# A minibinder against a STAS domain-containing protein

The starting design is a helical minibinder of 75 residues, modelled against a STAS domain-containing protein from Pseudomonadota. It lies along one target helix and reaches across to the end of another and the loop that follows.

Target sequence: MSGNEKTDGNAVQFAVEGEMTIFRAAELKAAMLPEIARAQEIEVDLSHVTEIDSAGVQLMVAAKLEAILRGKELRFTGHSKPVLDMLDLCDLGGFFGDQIIISSHAS

Starting binder sequence: PSMAERIIAIARRYGVDFRRDFPEASSAESPEEIVEAVIRRVFPGIPASSILKVFAGNPEGLVEPIKRYYDAQRQ

Backbone model:
């Protein structure tokens, strides 16, 4: 959890910690876009997201689009409960939620 | 003006005419059909209604990624 982007080769992990909100959206976008440009596969770890608003969901949409435009693969993993609840409110659980099956702990 | 009309007007201010610049929207008959066709092109696999819901309070924030898509398609 306390890691850098610690994946080698063509894959990278980008962890979001804390708030994924209007106050952090520009900062997170600025940090995330260069990683999408660099890697072939990007995993965005949402397991430590404690709060999210509509700006956070907009960031998820923008990140996915950027990966698509560059021919890269981006997935979201480890969805915390606040993230799951917000995606459900936006009717996006089927799109972004399909990728959360992988990050179960013991289930 | 409707959400769709607002989105179209904002896009025009950034130099993007959805009906002219997106082939999928060229035969659309209403502002809503125009915007939906563009959203489907730009955000494949995400329901257009969900995109509009997420950006309801921020139509300019929706136009920005659409313009980025448009610019990327031109090289």

The centre of the interface is largely hydrophobic. Binder V42 and F43 rest against target L65, while binder F43, I51 and F55 gather around target V61. In the binder's third helix, V54 sits among target V57, Q58 and C90. Target Q58 also touches binder F55 and forms hydrogen bonds with binder N58 and the backbone of V54.

On one flank, binder I46, S50 and K53 meet the target stretch from L89 to F95. On the other, the binder's fourth helix places Y69 against target L69, and its E64 and R68 form salt bridges with target K29 and E66, respectively. All structures and binding effects described here are computed, and would have to be confirmed by experiment.

1. The mutations I46V, S50A and F55S together make a poorer predicted binder than the starting design. Originally, binder I46 touches target F95, S50 forms hydrogen bonds to the target backbone at C90 and D91, and F55 covers target Q58 and V61. Each replacement is smaller, and the variant has no reliable modelled placement. Lost hydrophobic surface and the missing hydroxyl at position 50 are plausible causes, but their effects cannot be separated.

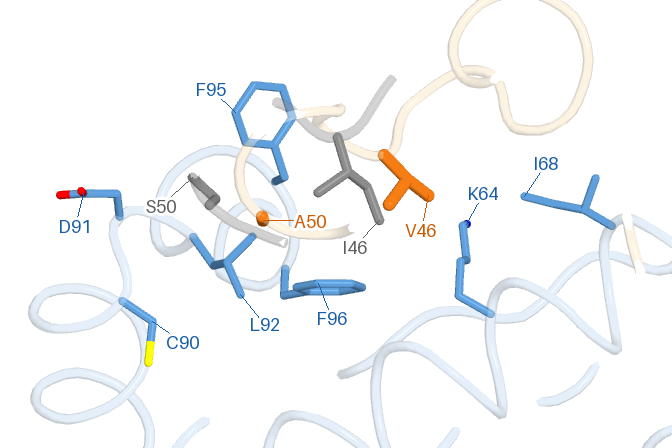
Binder S50A and I46V near target C90, D91, L92 and F95, with old side chains in gray, new ones in orange and target residues in blue. Only one of the repeated predictions is pictured each time, with dashes for its possible hydrogen bonds; the text counts only contacts that most of the models share.

2. With F55L, N58F and R68Y, predicted affinity is much lower than in the starting design. The variant gives up the aromatic ring against target Q58 and V61, an amide suited to hydrogen bonding with target Q58, and the positive charge paired with target E66. No convincing bound arrangement emerges, and any of the three mutations could be responsible.

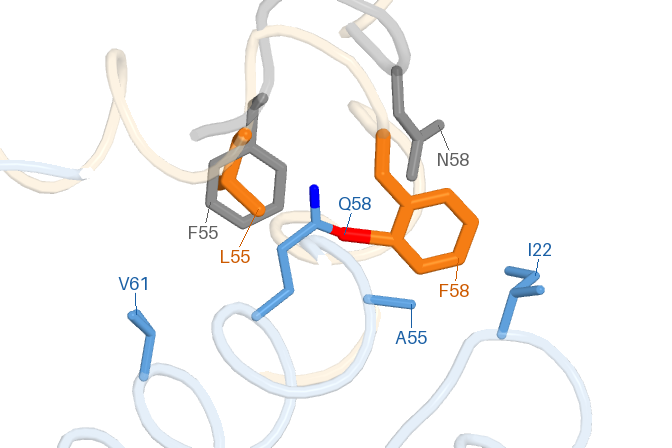
Binder F55L and N58F beside target I22, A55, Q58 and V61.

3. Combining Y14Q, V42L and E64D gives a better predicted binder. The longer leucine at binder position 42 keeps the contact with target L65 and also reaches target L69. Binder D64 loses the salt bridge to target K29, while position 14 has no lasting contact before or after. Elsewhere, binder F43, V54 and P65 gain contacts with target I68, L92 and L65, respectively, although binder I51 leaves target V61 and S50 loses its hydrogen bond to target C90. Broader hydrophobic packing may explain the gain, but no single mutation can be credited. All three are carried forward in the best design so far.

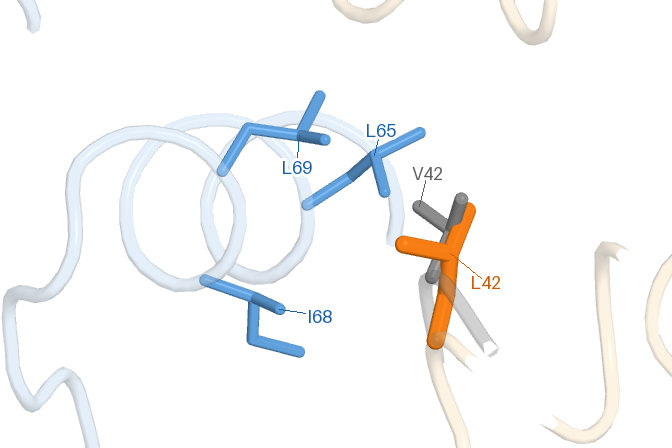
Binder V42L near target L65, I68 and L69, with the earlier binder superimposed on the new pose.

4. The Y69F variant is expected to be a much weaker binder than the best design so far. Binder Y69 lies against target L69, and phenylalanine keeps the ring while removing only its hydroxyl. Even so, the variant cannot be placed on the target with confidence. The known contact does not explain so large an effect.

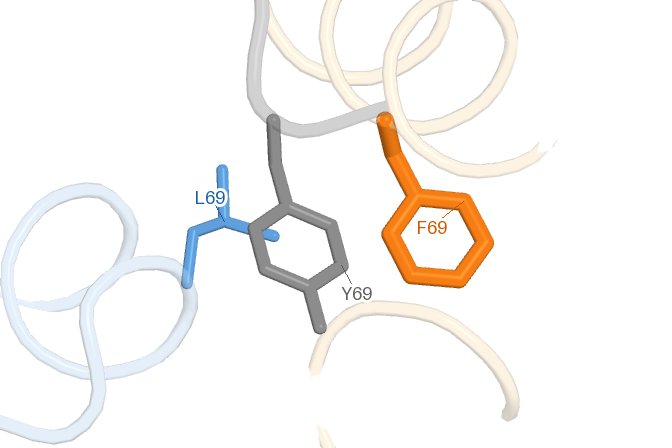
Binder Y69F next to target L69.

5. R68K lowers predicted affinity sharply. Binder R68 both leans against target E66 and forms a salt bridge with it, despite the nearby positive charge of target K29. With lysine, the model finds no dependable binding position. Since the charge is preserved, the reach and flat, hydrogen-bonding guanidinium group of arginine probably matter too.

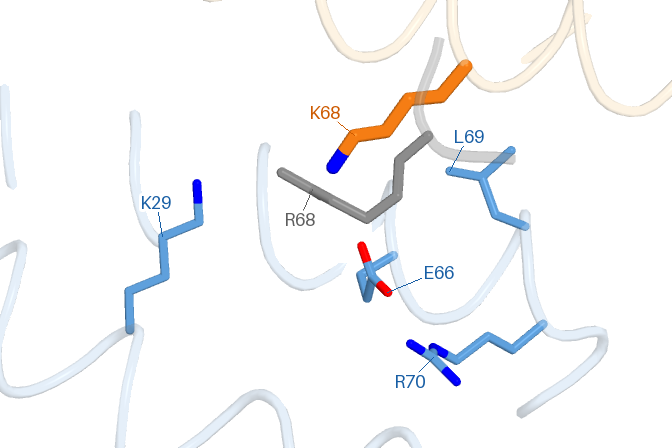
Binder R68K among target K29, E66, L69 and R70.

6. With P65L, the modelled interface improves greatly. Binder P65 touches target L65 and E66, whereas the new leucine meets target A62 and L65. Binder I51 regains target V61, and binder R68 and A72 both reach target L69. R68 is also no longer close to target K29, although the contacts of binder F43 with target I68 and of binder V54 with target L92 disappear. Leucine plausibly fills this nonpolar patch better and lets the fourth helix settle against the target. P65L joins the best design so far.

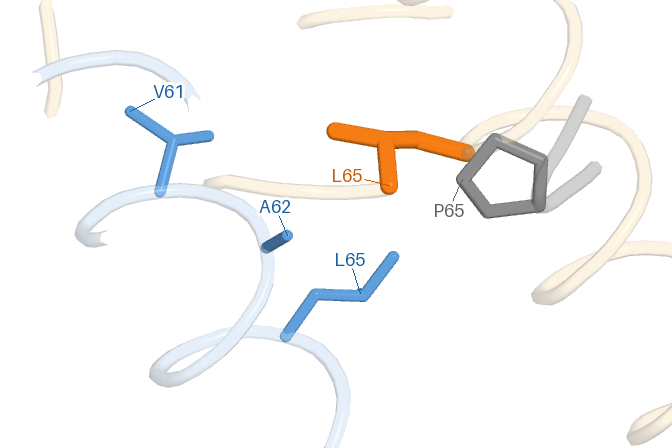
Binder P65L near target V61, A62 and L65, with the earlier binder superimposed on the new pose.

7. S49K yields a better predicted binder. Neither serine nor lysine at this position in the third helix makes a persistent contact with the target, but neighbouring binder S50 now nestles against target D91. An effect on helix stability or long-range electrostatics is possible, though the contacts do not establish a cause. S49K is kept in the best design so far.

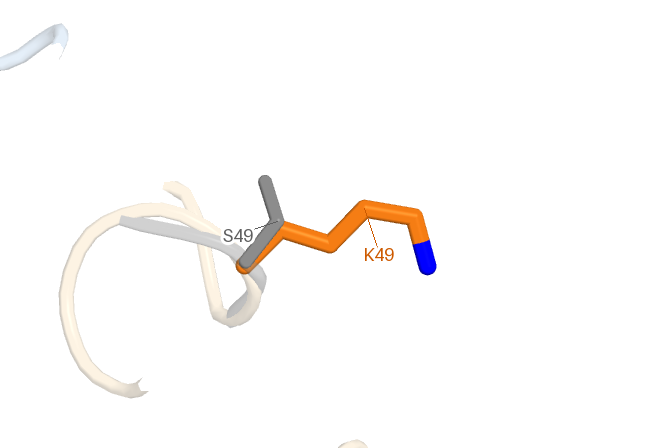
Binder S49K, with no target residue near enough to be drawn.

8. V54N makes the modelled interface deteriorate markedly. Binder V54 fits against target V57, Q58 and C90. Asparagine keeps the backbone hydrogen bond to target Q58, but its packing is confined to target V57. Binder I51 also loses target V61, and binder K53 loses its hold on target L89 and C90. A polar amide is costly to bury without suitable partners, which probably makes it a poor substitute for valine here.

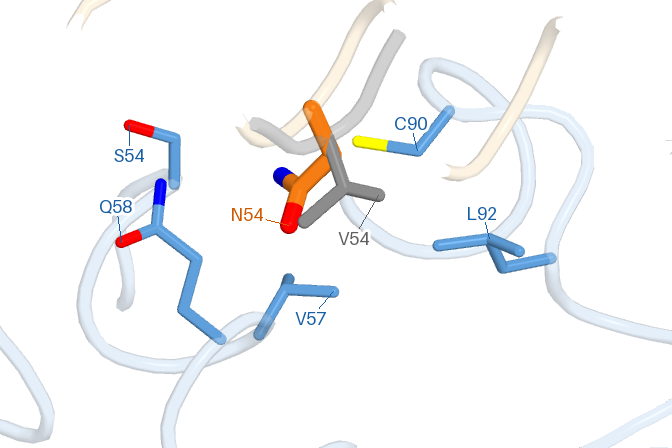
Binder V54N among target V57, Q58, C90 and L92.

9. Predicted affinity is lower with S50K. The lysine preserves serine's contacts with target D91 and L92, including the hydrogen bond to the D91 backbone, and adds a salt bridge to D91. However, binder K53 loses its own bridge to that aspartate, along with its contacts to target L89 and C90. The two lysines appear to compete, so the new salt bridge comes at the expense of a better-connected one.

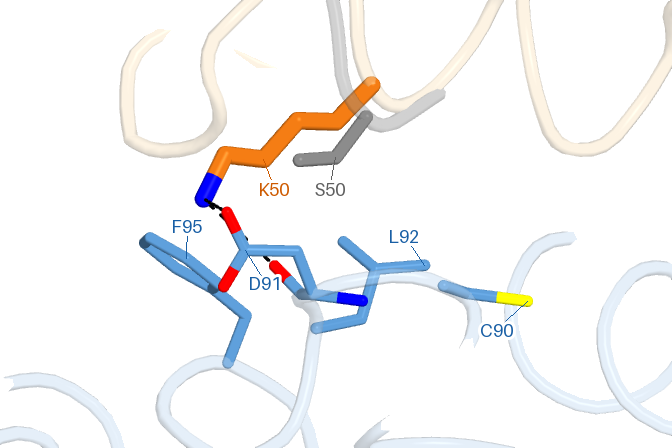
Binder S50K beside target C90, D91, L92 and F95.

10. The V54I variant is a poorer predicted binder. Isoleucine retains target V57 and C90 and reaches target L92, but no longer packs against target Q58, although the backbone hydrogen bond survives. Binder S50 also loses its contacts with target D91. The extra carbon may nudge the third helix out of position. Together with V54N, this suggests a site that is selective for both size and nonpolar character.

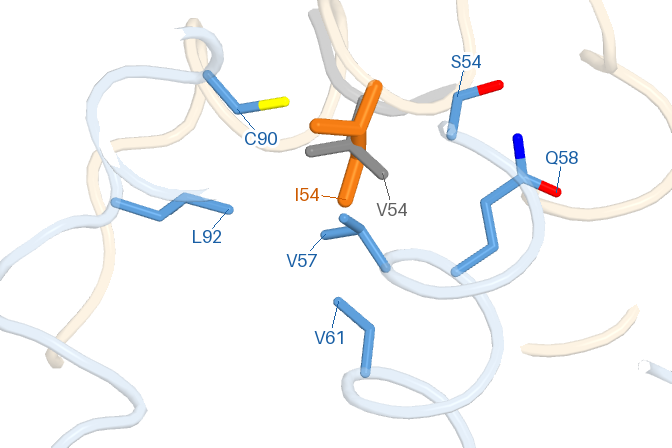
Binder V54I surrounded by target V57, Q58, V61, C90 and L92.

11. F55I is expected to give a far weaker binder. The ring of binder F55 lies over target Q58 and V61, and with isoleucine no well-defined complex is predicted. Hydrophobicity alone seems insufficient, perhaps because a short, branched side chain cannot reproduce the ring's broad face. The variants containing F55S and F55L agree with this reading, although both carry other mutations.

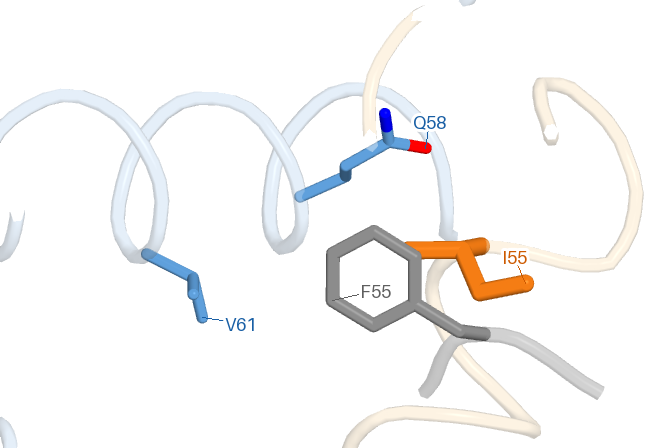
Binder F55I next to target Q58 and V61.

12. With R68F, predicted affinity is much lower. In the best design so far, binder R68 forms a salt bridge with target E66 and touches target L69, while lying near the like charge of target R70. Phenylalanine touches both E66 and L69 but cannot form the bridge, and binder A72 loses target L69. Any relief of repulsion appears too small to repay these losses.

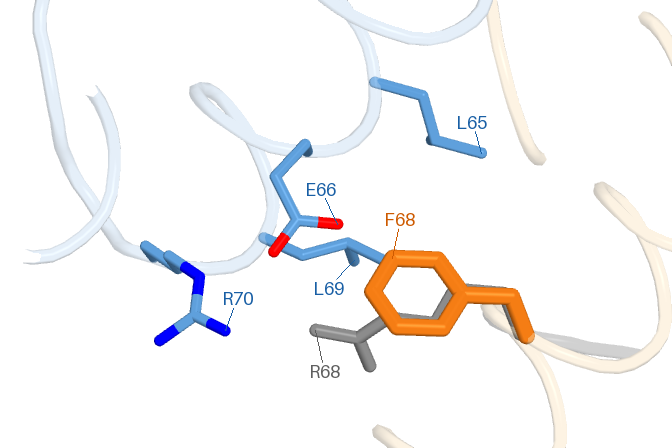
Binder R68F near target L65, E66, L69 and R70.

13. R68N produces a much poorer predicted binder. The short, neutral asparagine forms no salt bridge with target E66 and only grazes target L69. On the opposite flank, binder S50 gains a hydrogen bond to the backbone of target C90, which does not make up the difference. Both length and charge seem useful at binder position 68.

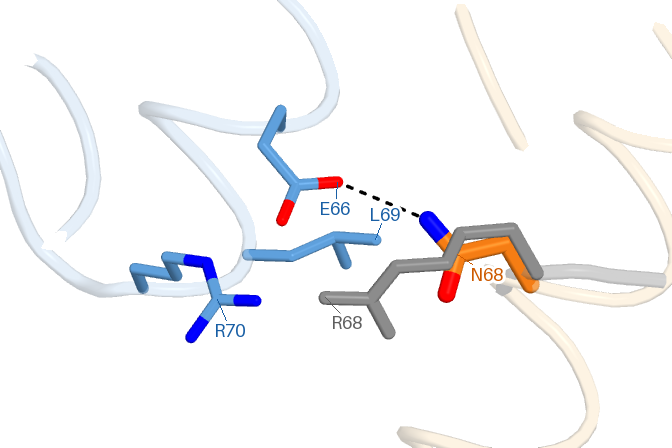
Binder R68N beside target E66, L69 and R70.

14. The binder mutation L65Y makes the modelled interface deteriorate severely. Tyrosine meets the same target residues as leucine, A62 and L65, but binder A72 no longer touches target L69. The bulky ring may hold the fourth helix away from the target. An unchanged set of neighbours need not mean an equally good fit.

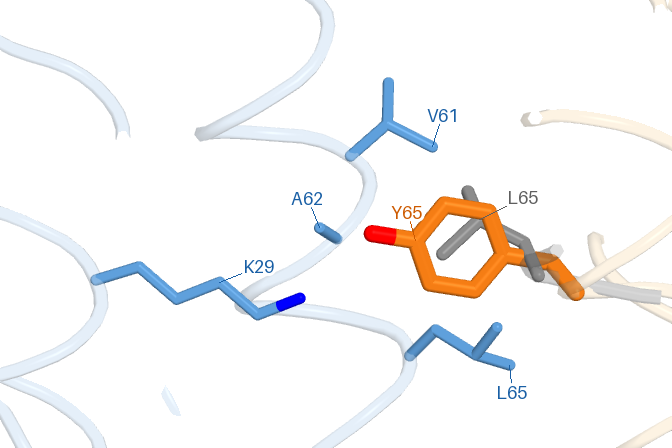
Binder L65Y among target K29, V61, A62 and L65.

15. Together, K53E, P59L and R68L are expected to make a much weaker binder. Binder E53 loses the lysine's contacts with target L89, C90 and D91, and its negative charge may be repelled by D91. Binder S50 also disengages from that aspartate. Binder L68 keeps target L69 but cannot pair with target E66, while position 59 has no stable contact in either form. The loss of salt bridges on both flanks is a likely explanation, though each mutation's share is unknown.

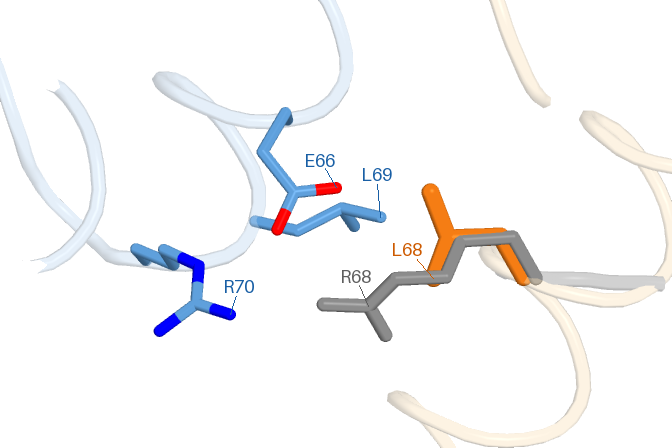
Binder R68L near target E66, L69 and R70.

16. P47F lowers predicted affinity. In the best design so far, binder P47 sits in the loop before the third helix and touches target F95. Phenylalanine, although larger, makes no sustained contact with the target. Proline's constrained backbone may shape the loop so that it meets F95, an advantage that extra hydrophobic surface would not replace.

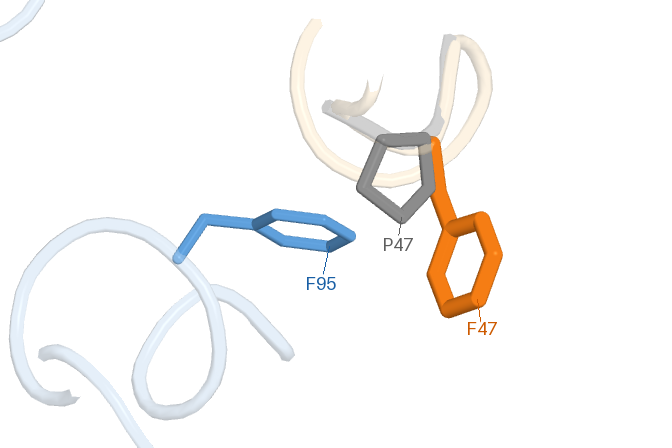
Binder P47F with target F95.

17. The variant carrying G45V, V54N and R68H is a far poorer predicted binder. Beforehand, binder G45 merely brushes target F95, V54 sits among target V57, Q58 and C90, and R68 pairs with target E66. Afterwards, the binder's position is too uncertain to assign contacts. V54N is strongly unfavorable alone and could suffice, so the result says little about the other two mutations.

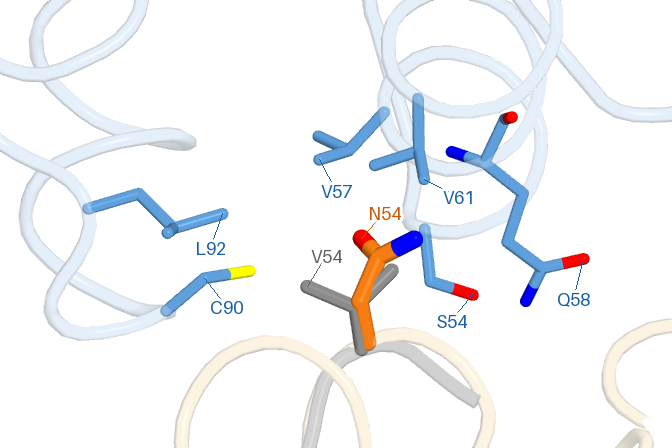
Binder V54N near target V57, Q58, C90 and L92, with the variant superimposed on the earlier design's pose.

18. With binder mutations I46L, F55T and L65F, predicted affinity is much lower. In the best design so far, binder I46 touches target F96, F55 covers target Q58 and V61, and binder L65 meets target A62 and L65. The variant has no trustworthy modelled placement. Removing the ring at position 55 and adding one at 65 echo F55I and L65Y, but this combination isolates neither effect.

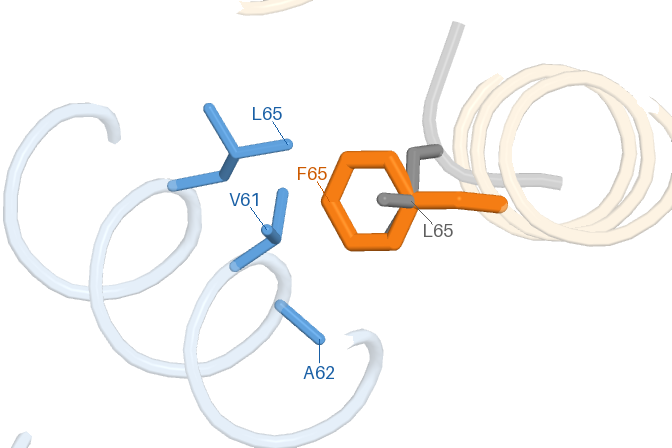
Binder L65F beside target V61, A62 and L65.

The best design overall is variant 7, which carries Y14Q, V42L, S49K, E64D and P65L. It is a far better predicted binder than the starting design, and its interface is modelled with confidence.

Final binder sequence: PSMAERIIAIARRQGVDFRRDFPEASSAESPEEIVEAVIRRLFPGIPAKSILKVFAGNPEGLVDLIKRYYDAQRQ

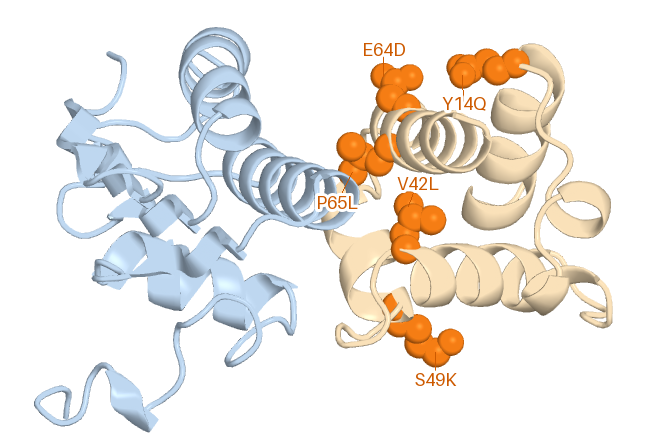
The whole final complex, with the target in pale blue, the binder in pale orange and side chains that differ from the start as orange spheres.

Against this target, the predictions favor closely fitted nonpolar side chains along the helix running from target V57 to L69. On the binder, that means valine at 54 against target V57, Q58 and C90, phenylalanine at 55 over target Q58 and V61, and leucine at 65 against target A62 and L65. Binder L42, F43 and I51 extend this surface, with tyrosine preferred to phenylalanine at 69 and proline preferred to it at 47.

On the flanks, the predictions favor binder R68 paired with target E66, and binder K53 paired with target D91 beside a small S50. Lysine at binder position 49 also helps, apparently indirectly. They disfavor a polar or larger residue at binder position 54, loss of the ring at 55, an aromatic residue at 65, a competing lysine at 50, and every tested replacement of R68, even one that keeps its charge.